Designing a minibinder against a BolA family regulator

An arginine on a helix of the target, a BolA family transcriptional regulator from Pseudomonadota, offers a binder both a positive charge and a long side chain to lean against. From there the site runs along the helix and across to a loop and neighboring strands.

The target sequence: MEDVQNKIRDSISKRIAVSHLVVEGDGSHFQAIIVSNAFDKLGRVERHKLVYDALGNCFAEDVHALSFKTYTEDEWKNLK

The 89-residue starting binder: NNEEEEEARAEELIREIERLASRNPRLARRLAERLENNPPALEILMVMVMDAAYSKLTAEEIIENAREEYGEKAEPAFDVFRELFKLMQ

Co-folded model of the target and the binder:
């Protein structure tokens, strides 16, 4: 359980400069909150593509069901 | 080097959807009816298709996530997405 969360966390942070990253899950379903200014000026499609590119082959072996939300630092601040 | 370095873009996803629709007249009609004049819903559909291609979520999980994240903007995409999801399986 922690291994899959760590793989997701490591894959994202290796390729995306995150300021805040939360990955949670129950073993079969995982959720992530990804905060990065790398998302600045990117639309919904481009943000999702960037995350899936960062995840790479994680989905081929261990990661099954992942949903995620992407924010810039300003967007994240304004949610609060 | 090449096509793989190009990021998935709205145009690439639209072309794949159009390819599937060209073999499915009912899907093509529904795409036009629901999404032709609704850019936000089309964008949300493309995100949902990416989720289906890369994640092991069910169609209903993807729909529920989109409803939760985008609200009413996502609604026009749902029945089109269900059809696309079946074709992608």

All structures here are computed, so every effect on binding is a prediction rather than a measurement. Each trial makes replacements in the template, meaning the best binder so far, which at first is the starting design.

1. What does E7Q/Y54S/S55Q/E61A do to binding? In the binder, E7 grazes target K49, Y54 rests on target Y52, and S55 and E61 hydrogen-bond to the target's L66 backbone and H29, respectively. Predicted binding weakens sharply, and the template stays. The variant has no reliable placement on the target, perhaps because it gives up an aromatic contact and disturbs hydrogen bonds to the strands at the same time.

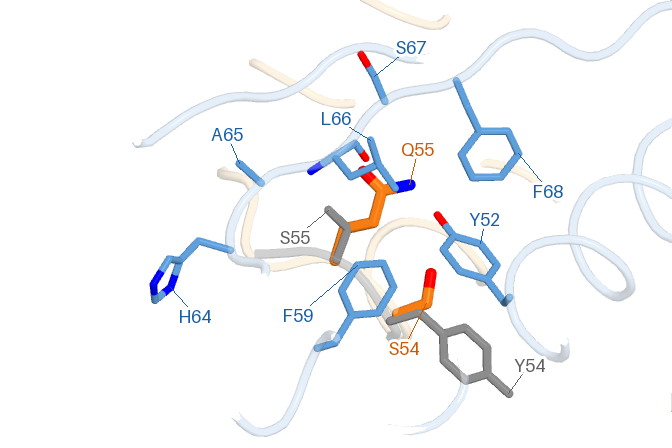
S55Q and Y54S are overlaid on the template's pose near target Y52 and L66, with old side chains gray, new ones orange and target residues blue. In every panel, a dashed line is a polar contact in that particular model; the description keeps to bonds found in a majority of the models.

2. Suppose we introduce D51G/N65Q: what happens to binding? Binder D51, on helix 3, hydrogen-bonds to target Y52, while N65, on helix 4, only brushes target S67. Binding is predicted to fall steeply, and no convincing complex emerges. Glycine has no side chain to offer the tyrosine and tends to loosen helices, which makes it a plausible culprit, although N65Q cannot be cleared.

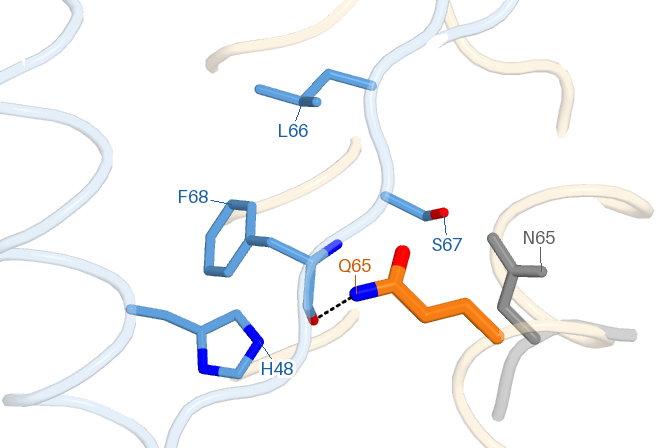
N65Q is shown with target H48, L66, S67 and F68.

3. Would D51V/Y70Q make the binder better? It changes the same aspartate that bonds to target Y52, along with binder Y70, which lies against target R44. Probably not; it looks far worse in the model. Its position on the target is uncertain. Valine's side chain cannot hydrogen-bond, and glutamine lacks a broad ring for the arginine to rest on, so either loss could matter.

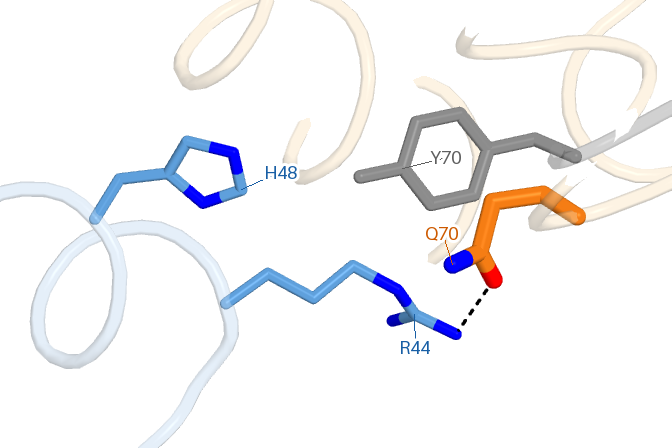
Y70Q is shown beside target R44 and H48.

4. Is E43D/L57D worth pursuing for binding? Binder E43, on helix 3, lies against target R44, forms a salt bridge with it and hydrogen-bonds to its backbone; L57, in the following loop, touches target A65. Yes, it is predicted to bind far better, and it becomes the template. D43 keeps the salt bridge, gives up the backbone bond and now meets target V45 too, while D57 still touches A65. Elsewhere, binder R9 gains a salt bridge to target E46, and D51 a hydrogen bond to target H48. The binder may be settling into a better fit, but neither replacement can claim the credit alone.

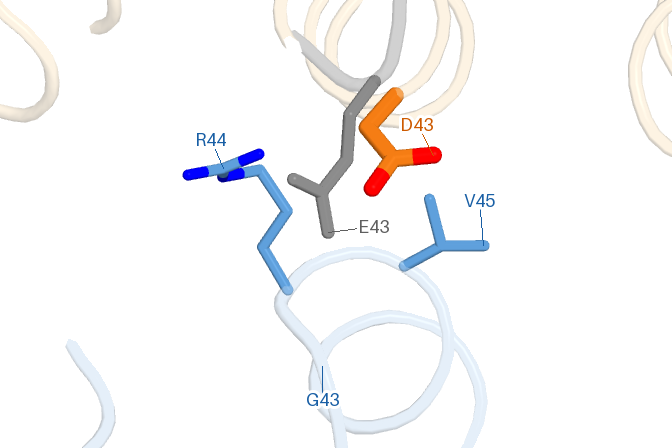
E43D is shown with target G43, R44 and V45.

5. What does E16L/D43Y/K56Y/E61T do to binding? Binder E16 and D43 form salt bridges with target K49 and R44, respectively. K56 sits against target H64, bonded backbone to backbone, and E61 bonds to target H29. Modelled binding becomes much weaker, with no dependable bound arrangement. Removing the acidic partners of the target helix's positive charges is a likely contributor.

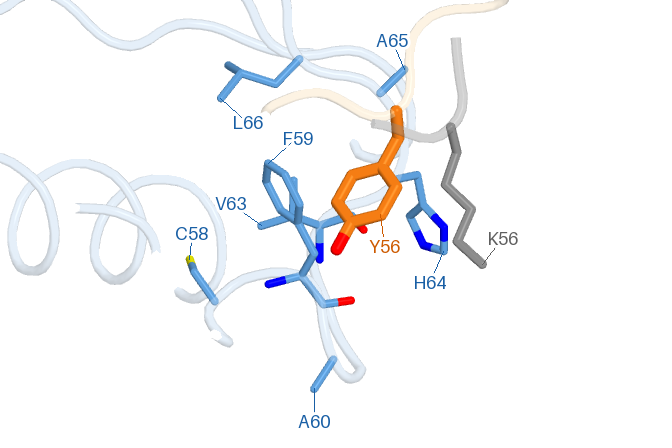
K56Y is overlaid on the template's pose near target F59, V63, H64 and A65.

6. If we introduce L13F/D43E/D51Q/E69V, what happens to binding? Binder L13 touches target V45, D43 meets target R44 and V45, D51 bonds to target H48 and Y52, and E69 skims target F68 and K69. Computed binding drops greatly. F13 and E43 preserve their predecessors' contacts, but Q51 hardly reaches Y52 and V69 has no lasting partner. Binder Y54 picks up target F59, while S55 and E61 lose their bonds to target L66 and H29. The longer, neutral glutamine may fit poorly where aspartate bridged H48 and Y52, unsettling the contacts beyond it.

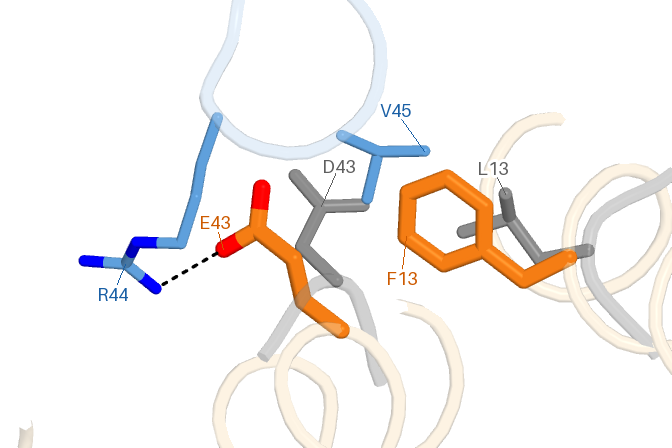
D43E and L13F are shown with target R44 and V45.

7. Would L13Y/E69P improve the binder? Again, L13 on helix 1 meets target V45, and E69 on helix 4 lightly touches target F68 and K69. Probably not; predicted binding is worse. Y13 still reaches V45 and P69 rests against K69, but binder R9 loses its salt bridge to target E46, and D43 lets go of target R44. A bulkier ring or a helix-distorting proline could be pulling these charge pairs apart.

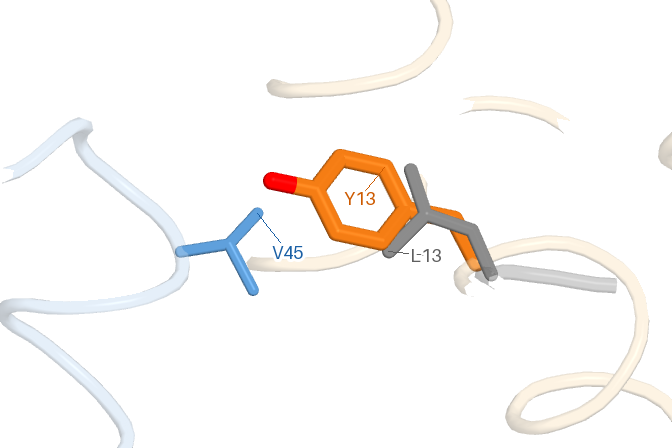
L13Y is shown next to target V45.

8. Is D43L/I44Y/V47R/E61L worth pursuing? Binder D43, I44 and V47 gather around target R44, with V47 also against target V45 and H48, while E61 bonds to target H29. No, it is expected to bind far worse, and the model cannot place it with confidence. A likely reason is that it removes an acidic partner of R44 while crowding a positive side chain in beside it.

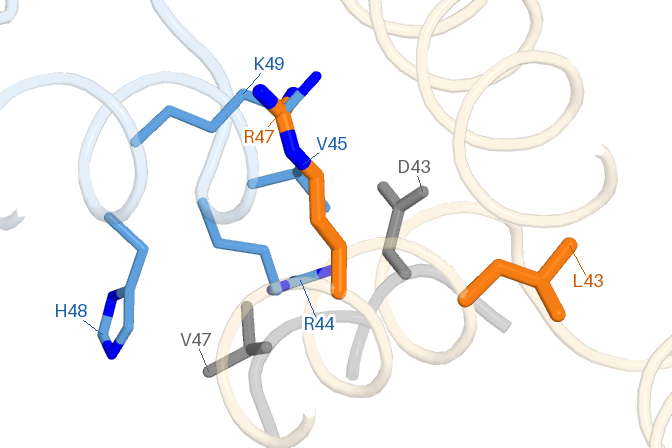
V47R and D43L are overlaid on the template's pose by target R44, V45, H48 and K49.

9. What does I44W/D51W do to binding? Both positions lie on binder helix 3, where I44 leans on target R44 and D51 bonds to target H48 and Y52. It greatly weakens predicted binding, leaving no trustworthy complex to inspect. The tryptophans may be too bulky for this face of the helix, and an indole cannot accept hydrogen bonds as aspartate does.

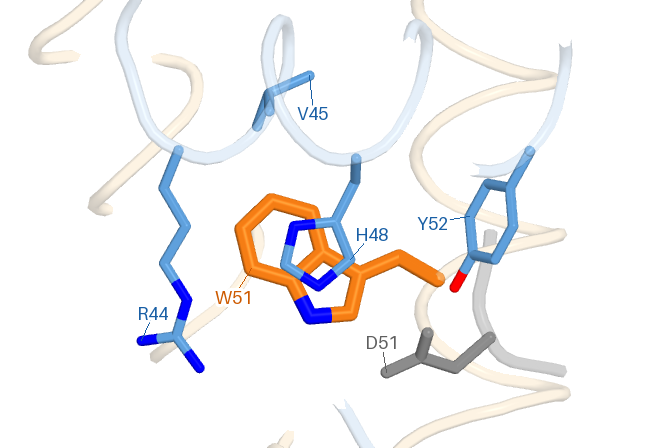
D51W is shown among target R44, V45, H48 and Y52.

10. Say we introduce R9Q/E16F/D43N/K56R: what happens to binding? Binder R9, E16 and D43 pair with target E46, K49 and R44, respectively, and K56 adjoins target H64. The prediction is a large decrease, with no well-defined docking position. Each of those salt bridges loses its charged binder partner, which suggests that matching the target helix's charges matters, though K56R could also contribute.

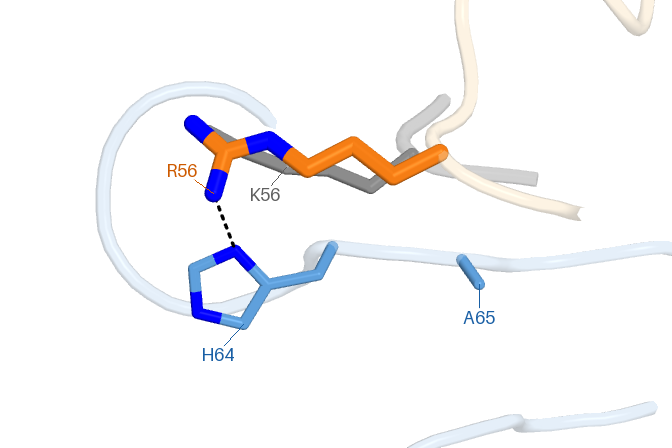
K56R is shown beside target H64 and A65.

11. Would P40T/D57L make a better binder? P40, on binder helix 3, grazes target R44, and D57, which returns to its original leucine, touches target A65. Probably not; modelled binding is weaker. Both new residues keep those contacts, yet binder R9 and D43 lose their salt bridges, M46 leaves target V45, and E6 comes near the similarly charged target D53. These losses may account for the decline, but contacts at the replaced positions do not explain them.

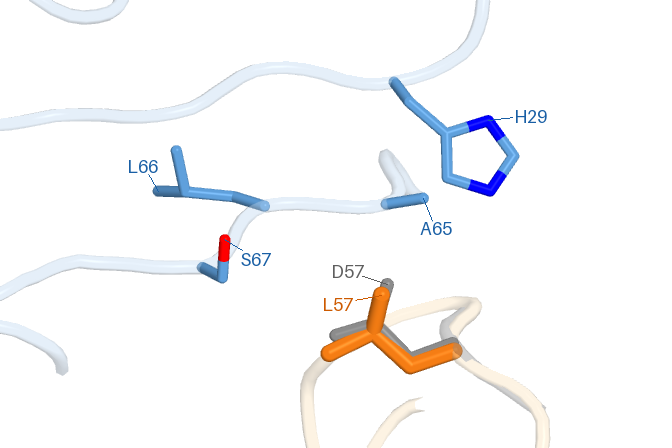
D57L is shown with target H29, A65, L66 and S67.

12. Is L35V/D43E worth pursuing? Binder L35, on helix 2, has no consistent contact with the target, while D43 meets target R44 and V45. Not for binding, which is predicted to be about the same, so the template stays. V35 also lacks a steady partner, and E43 retains the salt bridge to R44 and the contact with V45. Charge therefore seems more important than length at this position.

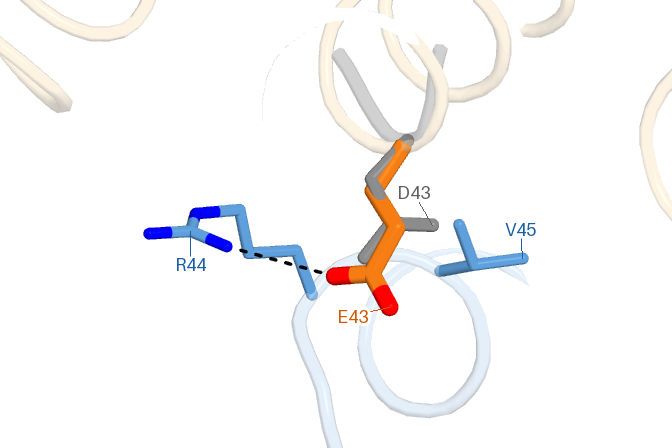
D43E is shown against target R44 and V45.

13. What does A21T/M46L/K56A/D57L do to binding? Binder A21 has no regular target partner, M46 touches target V45, K56 lies against target H64 with a backbone hydrogen bond, and D57 touches target A65. It strengthens predicted binding, and this variant becomes the template. A56 keeps the backbone bond and now nestles against target V63, H64 and A65; contacts at the other replaced positions are unchanged. A small side chain may let the loops fit more closely, though its effect is not isolated. D57L also appeared in the setback of trial 11, a reminder that an outcome belongs to the whole combination.

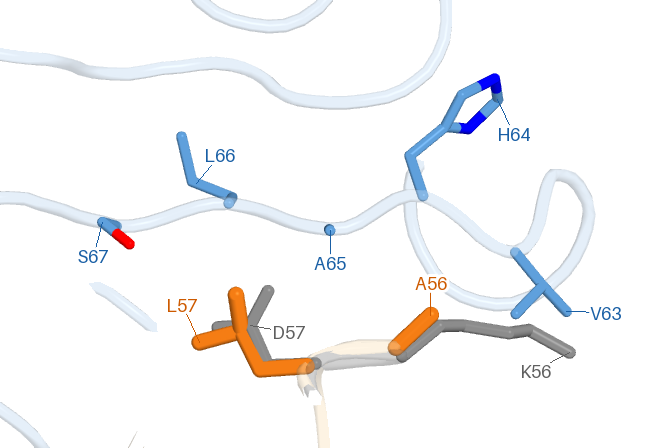
K56A and D57L are shown along target V63 through S67.

14. If we now introduce L46F/V47L/Y54W/L57Y, what happens to binding? Binder L46 touches target V45, V47 fits against target R44, V45 and H48, Y54 rests on target Y52, and L57 on target A65. Expected binding falls sharply, and no clear binding mode remains. Every replacement adds bulk at an existing contact, so overcrowding is a reasonable guess.

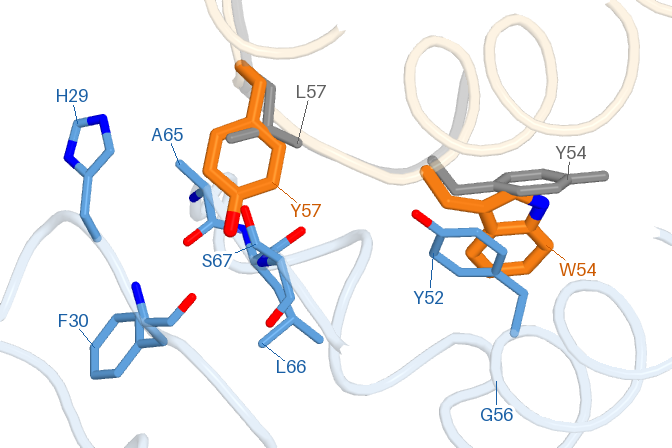
Y54W and L57Y are overlaid on the template's pose near target H29, Y52, A65 and L66.

15. Would D51V/Y70E make the binder better? D51 hydrogen-bonds to target H48 and Y52, and Y70 lies along target R44. Probably not; it looks far worse in the prediction. E70 stays against R44 and adds a salt bridge, but V51 scarcely touches H48 and Y52. Binder S55 also loses its bond to target L66, and A56 its contact with target V63. The new charge pair apparently cannot make up for the missing hydrogen bonds and aromatic ring.

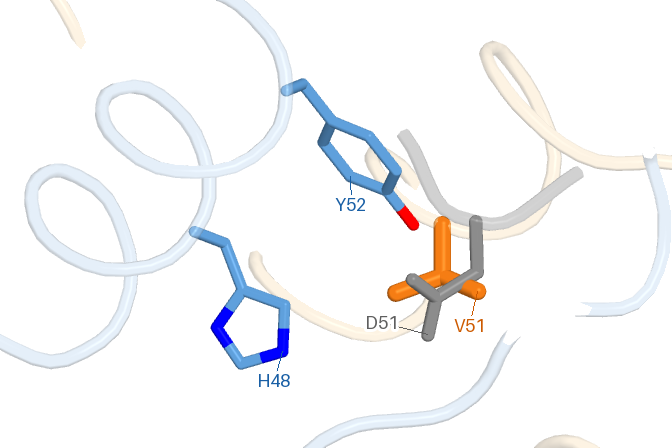
D51V is shown with target H48 and Y52.

16. Is L57K/Y70N worth pursuing for binding? Binder L57 rests on target A65, and Y70 on target R44. No, it is computed to bind much worse. K57 moves to target L66 and bonds to its backbone, N70 hydrogen-bonds to R44, and binder D51 presses against target Y52. However, binder L13 loses target V45, and D43 no longer fits snugly against R44 or V45. The added hydrogen bonds seem a poor trade for that close packing.

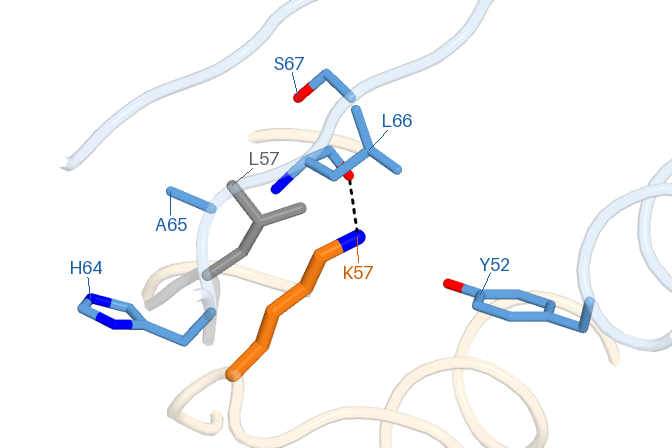
L57K is shown near target Y52, H64, A65, L66 and S67.

The best design overall comes from trial 13. It differs from the start by A21T/E43D/M46L/K56A, has a confidently modelled interface and is predicted to bind far better than the starting binder.

Its sequence: NNEEEEEARAEELIREIERLTSRNPRLARRLAERLENNPPALDILLVMVMDAAYSALTAEEIIENAREEYGEKAEPAFDVFRELFKLMQ

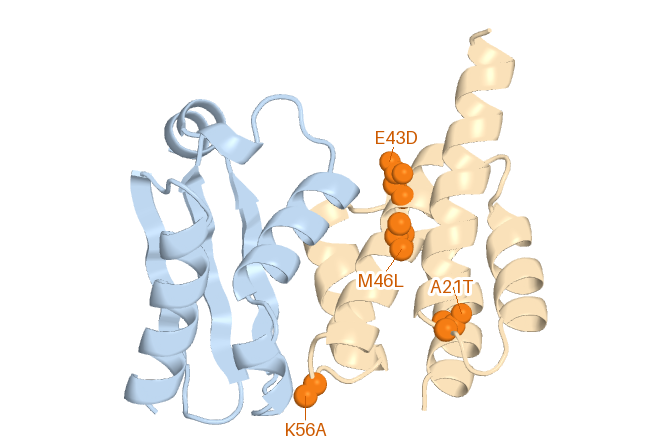
The whole final complex is shown with the target pale blue, the binder pale orange and side chains that differ from the start as orange spheres.

What does this target want from a binder? Since replacements always came in groups, preferences at single positions are inferences. Along the target helix, the predictions favor an acid at binder position 43 to pair with target R44, with I44 and the ring of Y70 alongside. They favor moderately sized nonpolar side chains at binder positions 13, 46, 47 and 50 around target V45, and a positive residue at position 9 opposite target E46. They also favor aspartate at position 51, bonding to target H48 and Y52, with binder Y54 against that tyrosine; every variant that replaces D51 is predicted to bind far worse.

Along the target's loop and strands, the predictions favor small residues at binder positions 55 and 56: serine to bond to the backbone of target H64 and L66, and alanine to fit against target V63 through A65. Position 57 can meet A65 as either leucine or aspartate. Polar E61, N65 and E68 on binder helix 4 complete the final interface by engaging target H29, S67 and K69, respectively. The predictions argue against neutralizing the salt bridges, crowding another positive charge beside target R44, loading helix 3 with larger side chains, or giving up close packing for a new polar contact.